Student: The target is a beta/gamma crystallin domain-containing protein from Streptomyces marokkonensis: MVKNALKAVGTILTAVVLATGFSSSASAANRVDCAGRTDFVTLIAPTGVEYCFANAGTLHLSVLTHEIKSGNNRVVVTFHDGEVWRLDQKYLHAHIHGTVVRLDIY

The starting minibinder is: MERLEEELRRNGFSERERAVIRAVYEKEYEEEQAKRPDGSPLTFSLARYDPPPGSKSRLVFLYFYDENGEIVGAHAMRVPFSPEERARRAAQ

Co-folded model of the target and the binder:
């Protein structure tokens, strides 16, 4: 009984350390202050509110959007209804409507 | 504006497509021209791509050019098909 309990405890500790020690050294895209810059990926809500993102990687989000600017990036946009749209051109201004649930920035 | 209507006619856009393109053109032309240091007029081009079967929308591209022919603005528009339009396309 004691031998089995010690083995189970060791396994649990290893899992906890792995979760804390290896969270995402791979760069994920992150939200940033727009700061008047045009080189960020920008999602624009129907209200006119802008959400800016930097760095290559993947973001999971839920943003009602009617315009997207790719800035100095290429992006793949996934909408709530499952439609996927490739903006494979830098400084492209896309006029779309939908809730963005995933943003992949390259 | 008369150049825009000529291009819409030449490219064979539907009235629904034309309405979307007009709205984007009117807004974005002003914004792109305001960035010009001297207020010089812009020219433009339109492109329509045939979507794959089963698509629910068409992509339309609008490019603005300066006096040297350099692209100064690039715009994409997703124009959803109407239910009637989707039915006609599926029957083809």
């Amino acid at each position: 009984m004691v031998k089995n309990a010690l083995k189970a405890v060791g396994t649990i500790l290893t899992a906890v350390v792995l979760a804390t020690g290896f969270s995402s050294s791979a760069s994920a895209a992150n939200r940033v202050d727009c700061a008047g810059r045009t080189d960020f990926v920008t999602l624009i809500a129907p209200t006119g509110v802008e959400y800016c993102f930097a760095n290559a990687g993947t973001l999971h989000l839920s943003v009602l959007t009617h315009e997207i600017k790719s800035g100095n990036n290429r992006v793949v946009v996934t909408f709530h209804d499952g439609e996927v749209w490739r903006l494979d051109q830098k400084y492209l201004h896309a006029h779309i409507h939908g809730t963005v649930v995933r943003l992949d920035i390259y | 504006m008369e150049r825009l209507e000529e291009e819409l006619r030449r490219n064979g856009f539907s009235e629904r497509e034309r309405a979307v393109i007009r709205a984007v053109y009117e807004k974005e032309y002003e914004e792109e021209q305001a960035k010009r240091p001297d207020g010089s007029p812009l020219t433009f081009s339109l492109a329509r791509y045939d979507p794959p079967p089963g698509s629910k929308s068409r992509l339309v591209f609008l490019y603005f050019y300066d006096e040297n022919g350099e692209i100064v603005g690039a715009h994409a528009m997703r124009v959803p098909f109407s239910p009637e339009e989707r039915a006609r396309r599926a029957a083809q």

Every structure and binding effect here is a computer prediction, not a measurement.

The first step edits the binder with V24M, L59I, Y63F and M77A. What happens?

Tutor: V24 and M77 rest against target H95, L59 lies on target W85, and Y63 grazes target Q89. The variant is strongly disfavored by the calculation, with no reliable placement on the target. Disturbed packing around those rings may be responsible, but no edit can be singled out.

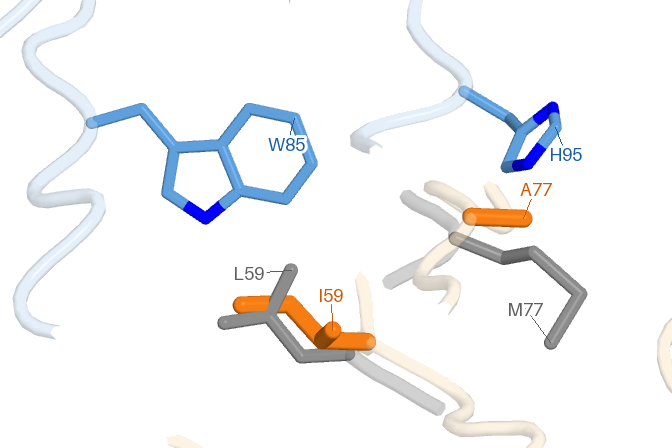
L59I and M77A near target W85 and H95, overlaid on the earlier pose, with old side chains gray, new ones orange and target residues blue. Each close-up shows one of several predicted models, with close polar atoms joined by dashes; the text counts only contacts that most of the models share.

Student: What about E7Q, S45R and Y49Q on the starting design?

Tutor: None of these residues has a consistent target contact. The result is predicted to bind more tightly and becomes the working design. The pose shifts, but the new residues also lack consistent contacts, so the cause is unclear.

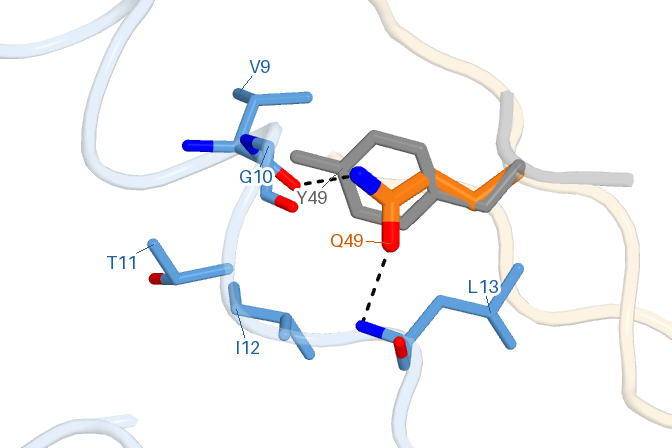
Y49Q near target residues V9 to L13, with the old binder overlaid on the new pose.

Student: And I71F alone?

Tutor: I71 sits in a loop, with no regular partner on the target. This is a far poorer predicted binder, without a dependable pose. The contacts don't explain why.

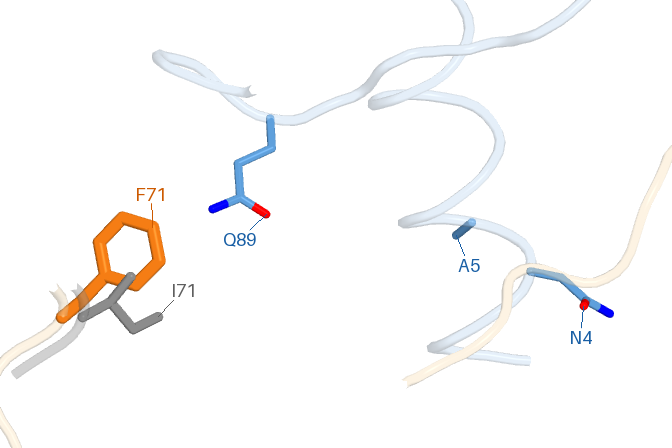
I71F with target N4, A5 and Q89.

Student: Suppose I71F comes with L8M and P51V?

Tutor: Like I71, neither L8 in the first helix nor P51 in a loop steadily touches the target. Predicted binding is much weaker, and the placement is again uncertain. The added edits fail to rescue I71F.

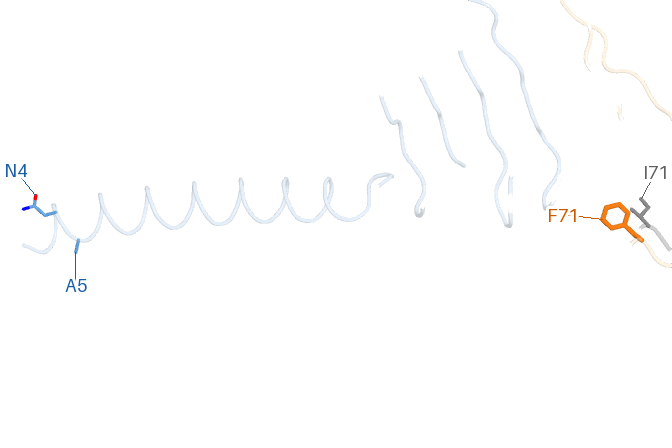
I71F with target N4 and A5.

Student: How do V24T, P52L, A74D and R78D fare?

Tutor: V24 leans on target H95, while loop residue P52 has no lasting contact. In the third strand, A74 and R78 form backbone hydrogen bonds with target H93 and H95, respectively. R78 also makes a salt bridge to target D81, touches target E83 and I96, and bonds to the backbone of target H97. The calculation strongly disfavors the set and gives no trustworthy pose. One plausible cause is repulsion between D78 and the target's acidic residues.

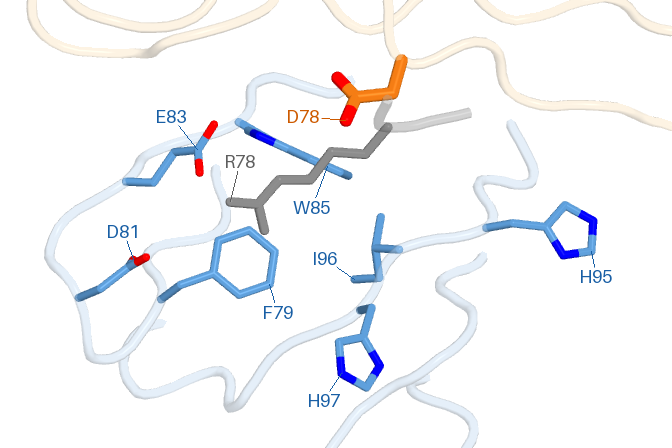
R78D with target residues including D81, E83, H95, I96 and H97.

Student: What do E30A, R58Q and M77V do?

Tutor: E30 in the second helix has no steady partner, R58 brushes target W85, and M77 meets target H95. Predicted binding is about unchanged, so the working design stays. Q58 and V77 keep the same contacts, suggesting valine can stand in for methionine. The hydrogen bond to target H95 passes from binder H75 to binder E28, and binder A74 now touches target Q89.

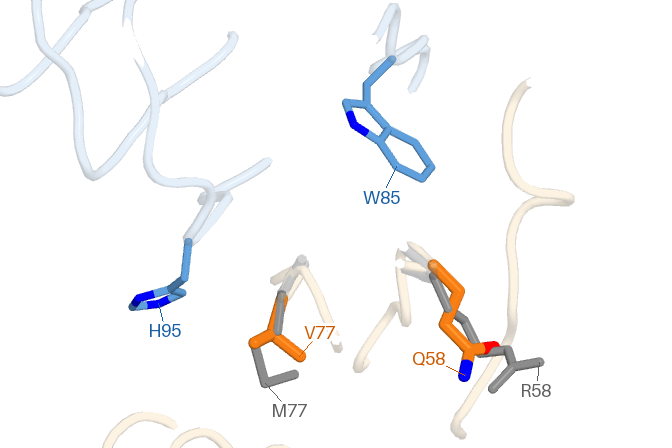
M77V and R58Q with target H95 and W85.

Student: And Y65L?

Tutor: Y65, in the second strand, makes no sustained target contact. The edit is favored by the calculation and carried forward. Leucine makes none either, so the benefit may be indirect, perhaps through the binder's own packing.

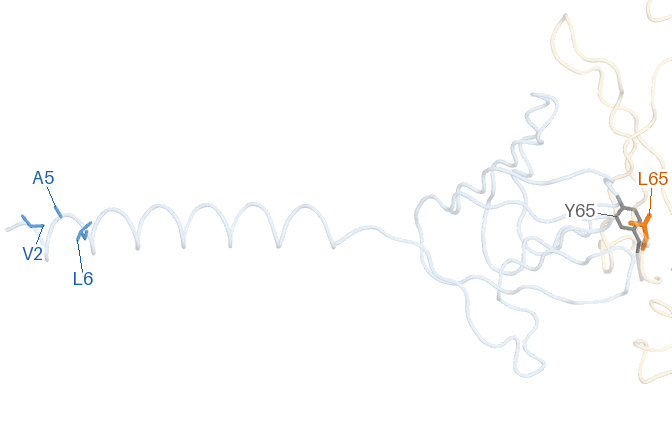
Y65L with target V2, A5 and L6.

Student: What comes of E28D, A74Y, A76S and M77W?

Tutor: E28 and M77 lie against target H95. A74 pairs its backbone with target H93. A76 pairs with both of those histidines and nestles against target L92 and A94. The variant is predicted to bind far more weakly and cannot be placed reliably. Two bulky rings could crowd the paired strands, and serine may suit that nonpolar spot poorly.

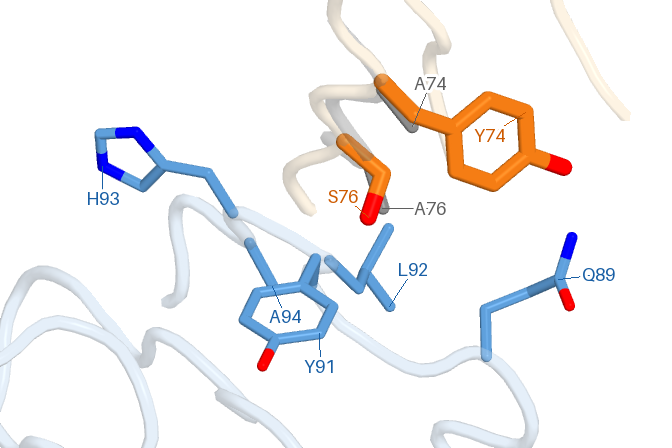
A76S and A74Y with target Q89 and Y91 to A94.

Student: Does D50P change anything?

Tutor: D50 is a loop residue without a regular target contact. The calculation is essentially indifferent, and the edit is not kept. Proline gains no contact, and the loop seems to tolerate its rigidity.

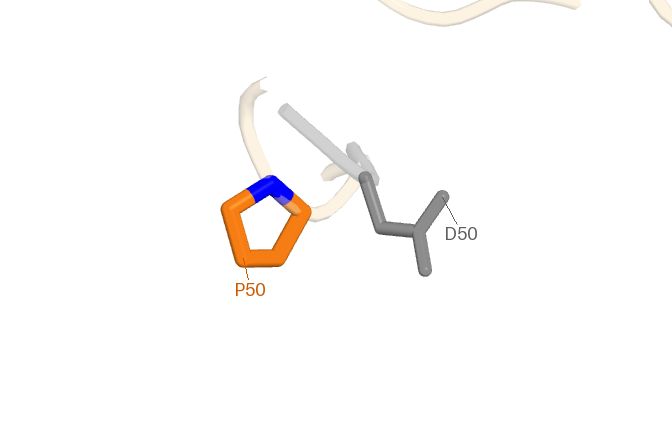
D50P, with no target residue close enough to show.

Student: How about L8M, I71F and P80L?

Tutor: L8, I71 and third-strand P80 all lack consistent target contacts. This is a poorer predicted binder, so it is dropped. F71 just grazes target Q89, while M8 and L80 find no partner. Binder S55 gains a hydrogen bond to target E83, and binder H75 settles against target H95, so the contacts don't account for the loss.

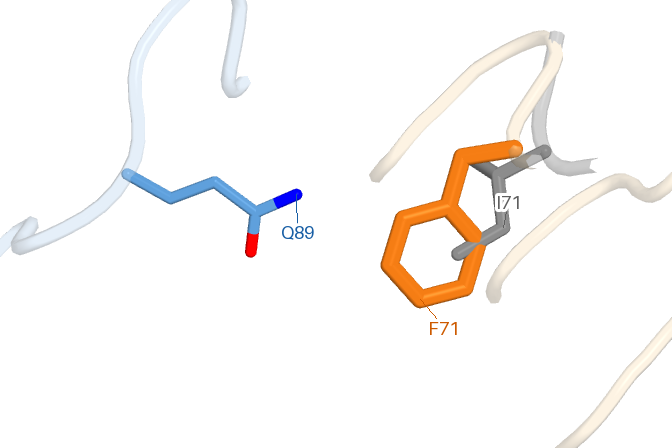
I71F with target Q89.

Student: What happens with R16E, E28S, P51V and M77V?

Tutor: R16 in the second helix has no steady partner, E28 and M77 touch target H95, and P51 skims target W85. The combination is predicted to bind more tightly and becomes the working design. V51 now rests properly on target W85 and V77 stays on target H95, while E16 and S28 hold no contact. Binder Y63 gains a hydrogen bond to target Q89, binder K56 loses its backbone bond to target E83, and binder R78 moves its salt bridge from target D81 to E83. Better nonpolar cover of the tryptophan may help, though this step doesn't isolate it.

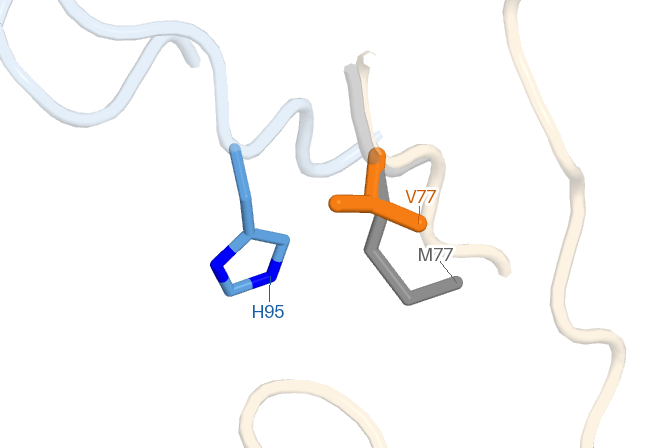
M77V with target H95.

Student: And V24F, Y63D and A76F?

Tutor: V24 touches target H95, Y63 lies against target Q89 and hydrogen-bonds to it, and A76 fits beside target L92 and A94. These edits are heavily disfavored by the calculation, leaving no credible pose. The phenylalanines may be too large, and aspartate lacks tyrosine's ring and reach.

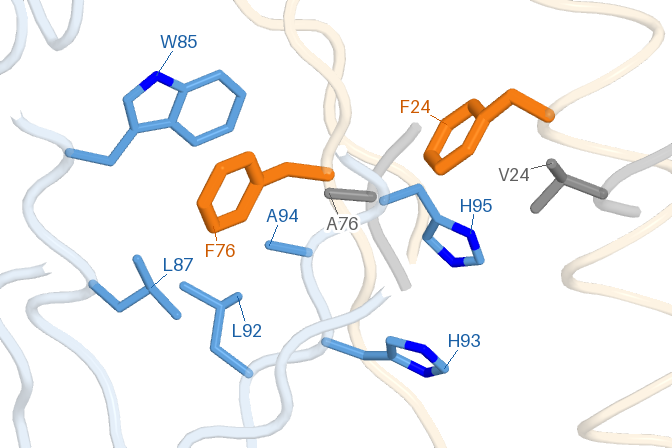
A76F and V24F with target residues including L92, A94 and H95.

Student: What about A74G by itself?

Tutor: A74 contacts target H93 through a backbone hydrogen bond. The glycine variant is a far poorer predicted binder. That bond survives, but binder Y63 loses its hydrogen bond to target Q89. Glycine's flexibility may loosen the strand and unsettle its neighbors.

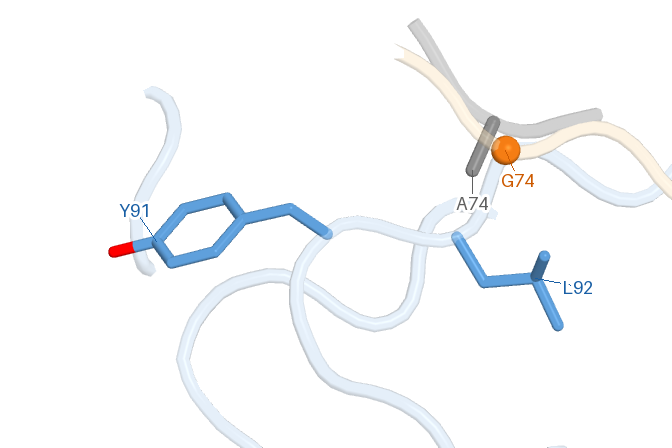
A74G with target Y91 and L92.

Student: How do N11R, F44V and R58Q turn out?

Tutor: N11 in the first helix and F44 in the first strand have no lasting target contacts, and R58 lightly touches target W85. This is a better predicted binder, and all three edits join the working design. Their contacts are unchanged, leaving the gain unexplained.

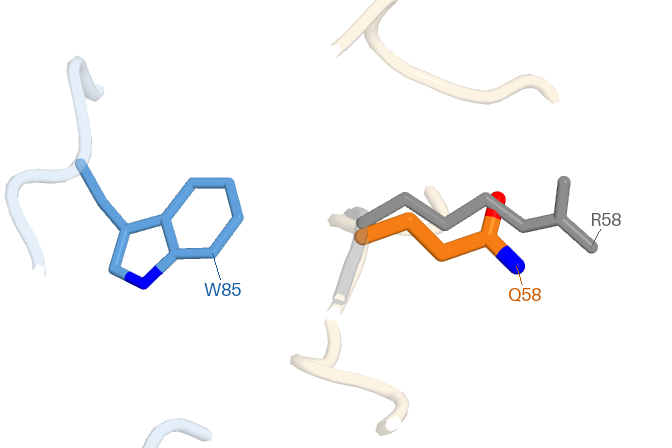
R58Q with target W85.

Student: What follows from H75S, A76D and R78V?

Tutor: H75 leans on target H93 and hydrogen-bonds to target H95. A76 sits against target L92 and A94. R78 forms a salt bridge with target E83 and lies along target W85 and I96. Binding is predicted to be much weaker, with no settled pose. Likely costs are the missing histidine contacts, the lost charge pair and an acid placed in a nonpolar spot.

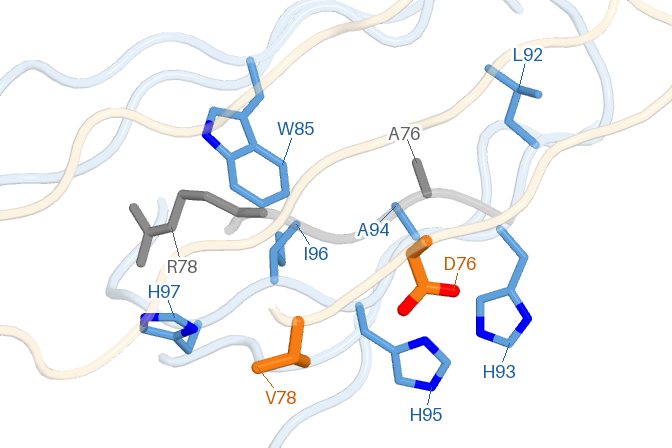
A76D and R78V with target W85 and L92 to H97.

Student: And F61N, A76V, V77N and R78K?

Tutor: F61 and A76 both meet target L92, with A76 also on target A94. V77 touches target H95, and R78 reaches target E83, W85, I96 and H97. The calculation strongly disfavors this variant. V76 keeps alanine's contacts, and K78 keeps the salt bridge but loses the bond to target H97's backbone. N61 and N77 only graze their partners, and binder Y63 no longer lies against target Q89. Thinner packing may outweigh new contacts from binder S28 and S57 to target H95 and W85.

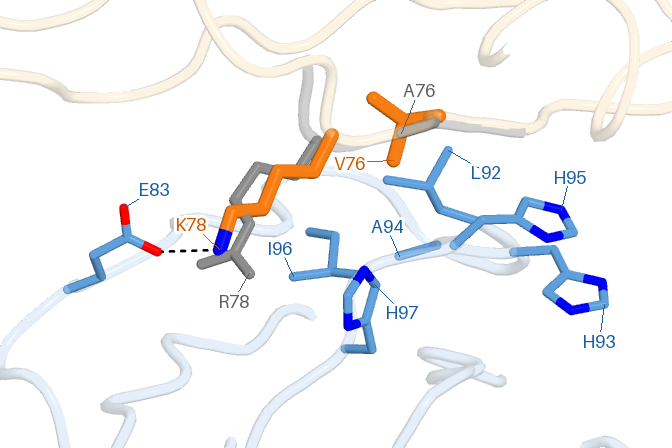
R78K and A76V with target E83 and L92 to H97.

Student: Which design comes out best overall?

Tutor: The working design, carrying E7Q, N11R, R16E, E28S, F44V, S45R, Y49Q, P51V, R58Q, Y65L and M77V. It is a far better predicted binder than the start, with a confidently modelled interface: MERLEEQLRRRGFSEEERAVIRAVYEKSYEEEQAKRPDGSPLTVRLARQDVPPGSKSQLVFLYFLDENGEIVGAHAVRVPFSPEERARRAAQ

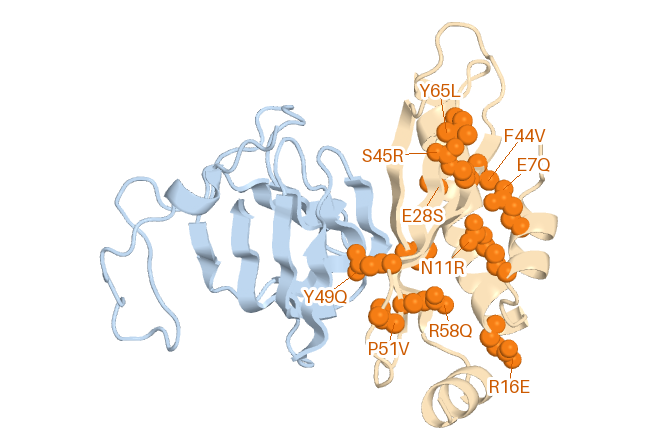
The whole final complex, with the target pale blue, the binder pale orange and side chains that differ from the start as orange spheres.

Student: So what does this target want from a binder?

Tutor: The predictions favor a strand, binder residues 74 to 78, whose backbone pairs with target H93 and H95. It carries alanine at 74 and 76, histidine at 75, a nonpolar valine or methionine at 77, and arginine at 78 beside target E83.

Around it, nonpolar binder residues cover the target: V24 on target H95, V51 and L59 on target W85, and F61 on target L92. In the final model, binder Y63, S57 and Q49 hydrogen-bond to target Q89, E83 and the R86 backbone, respectively, and binder K27 forms a salt bridge with target E67.

The predictions argue against glycine at 74 and phenylalanine at 71, each tested alone. Bulky or acidic replacements in the pairing strand, and asparagine at 61 or 77, also look unfavorable, though that evidence comes from combined edits. Several predicted gains come from positions with little or no direct contact, so those are worth varying while the strand pairing is preserved.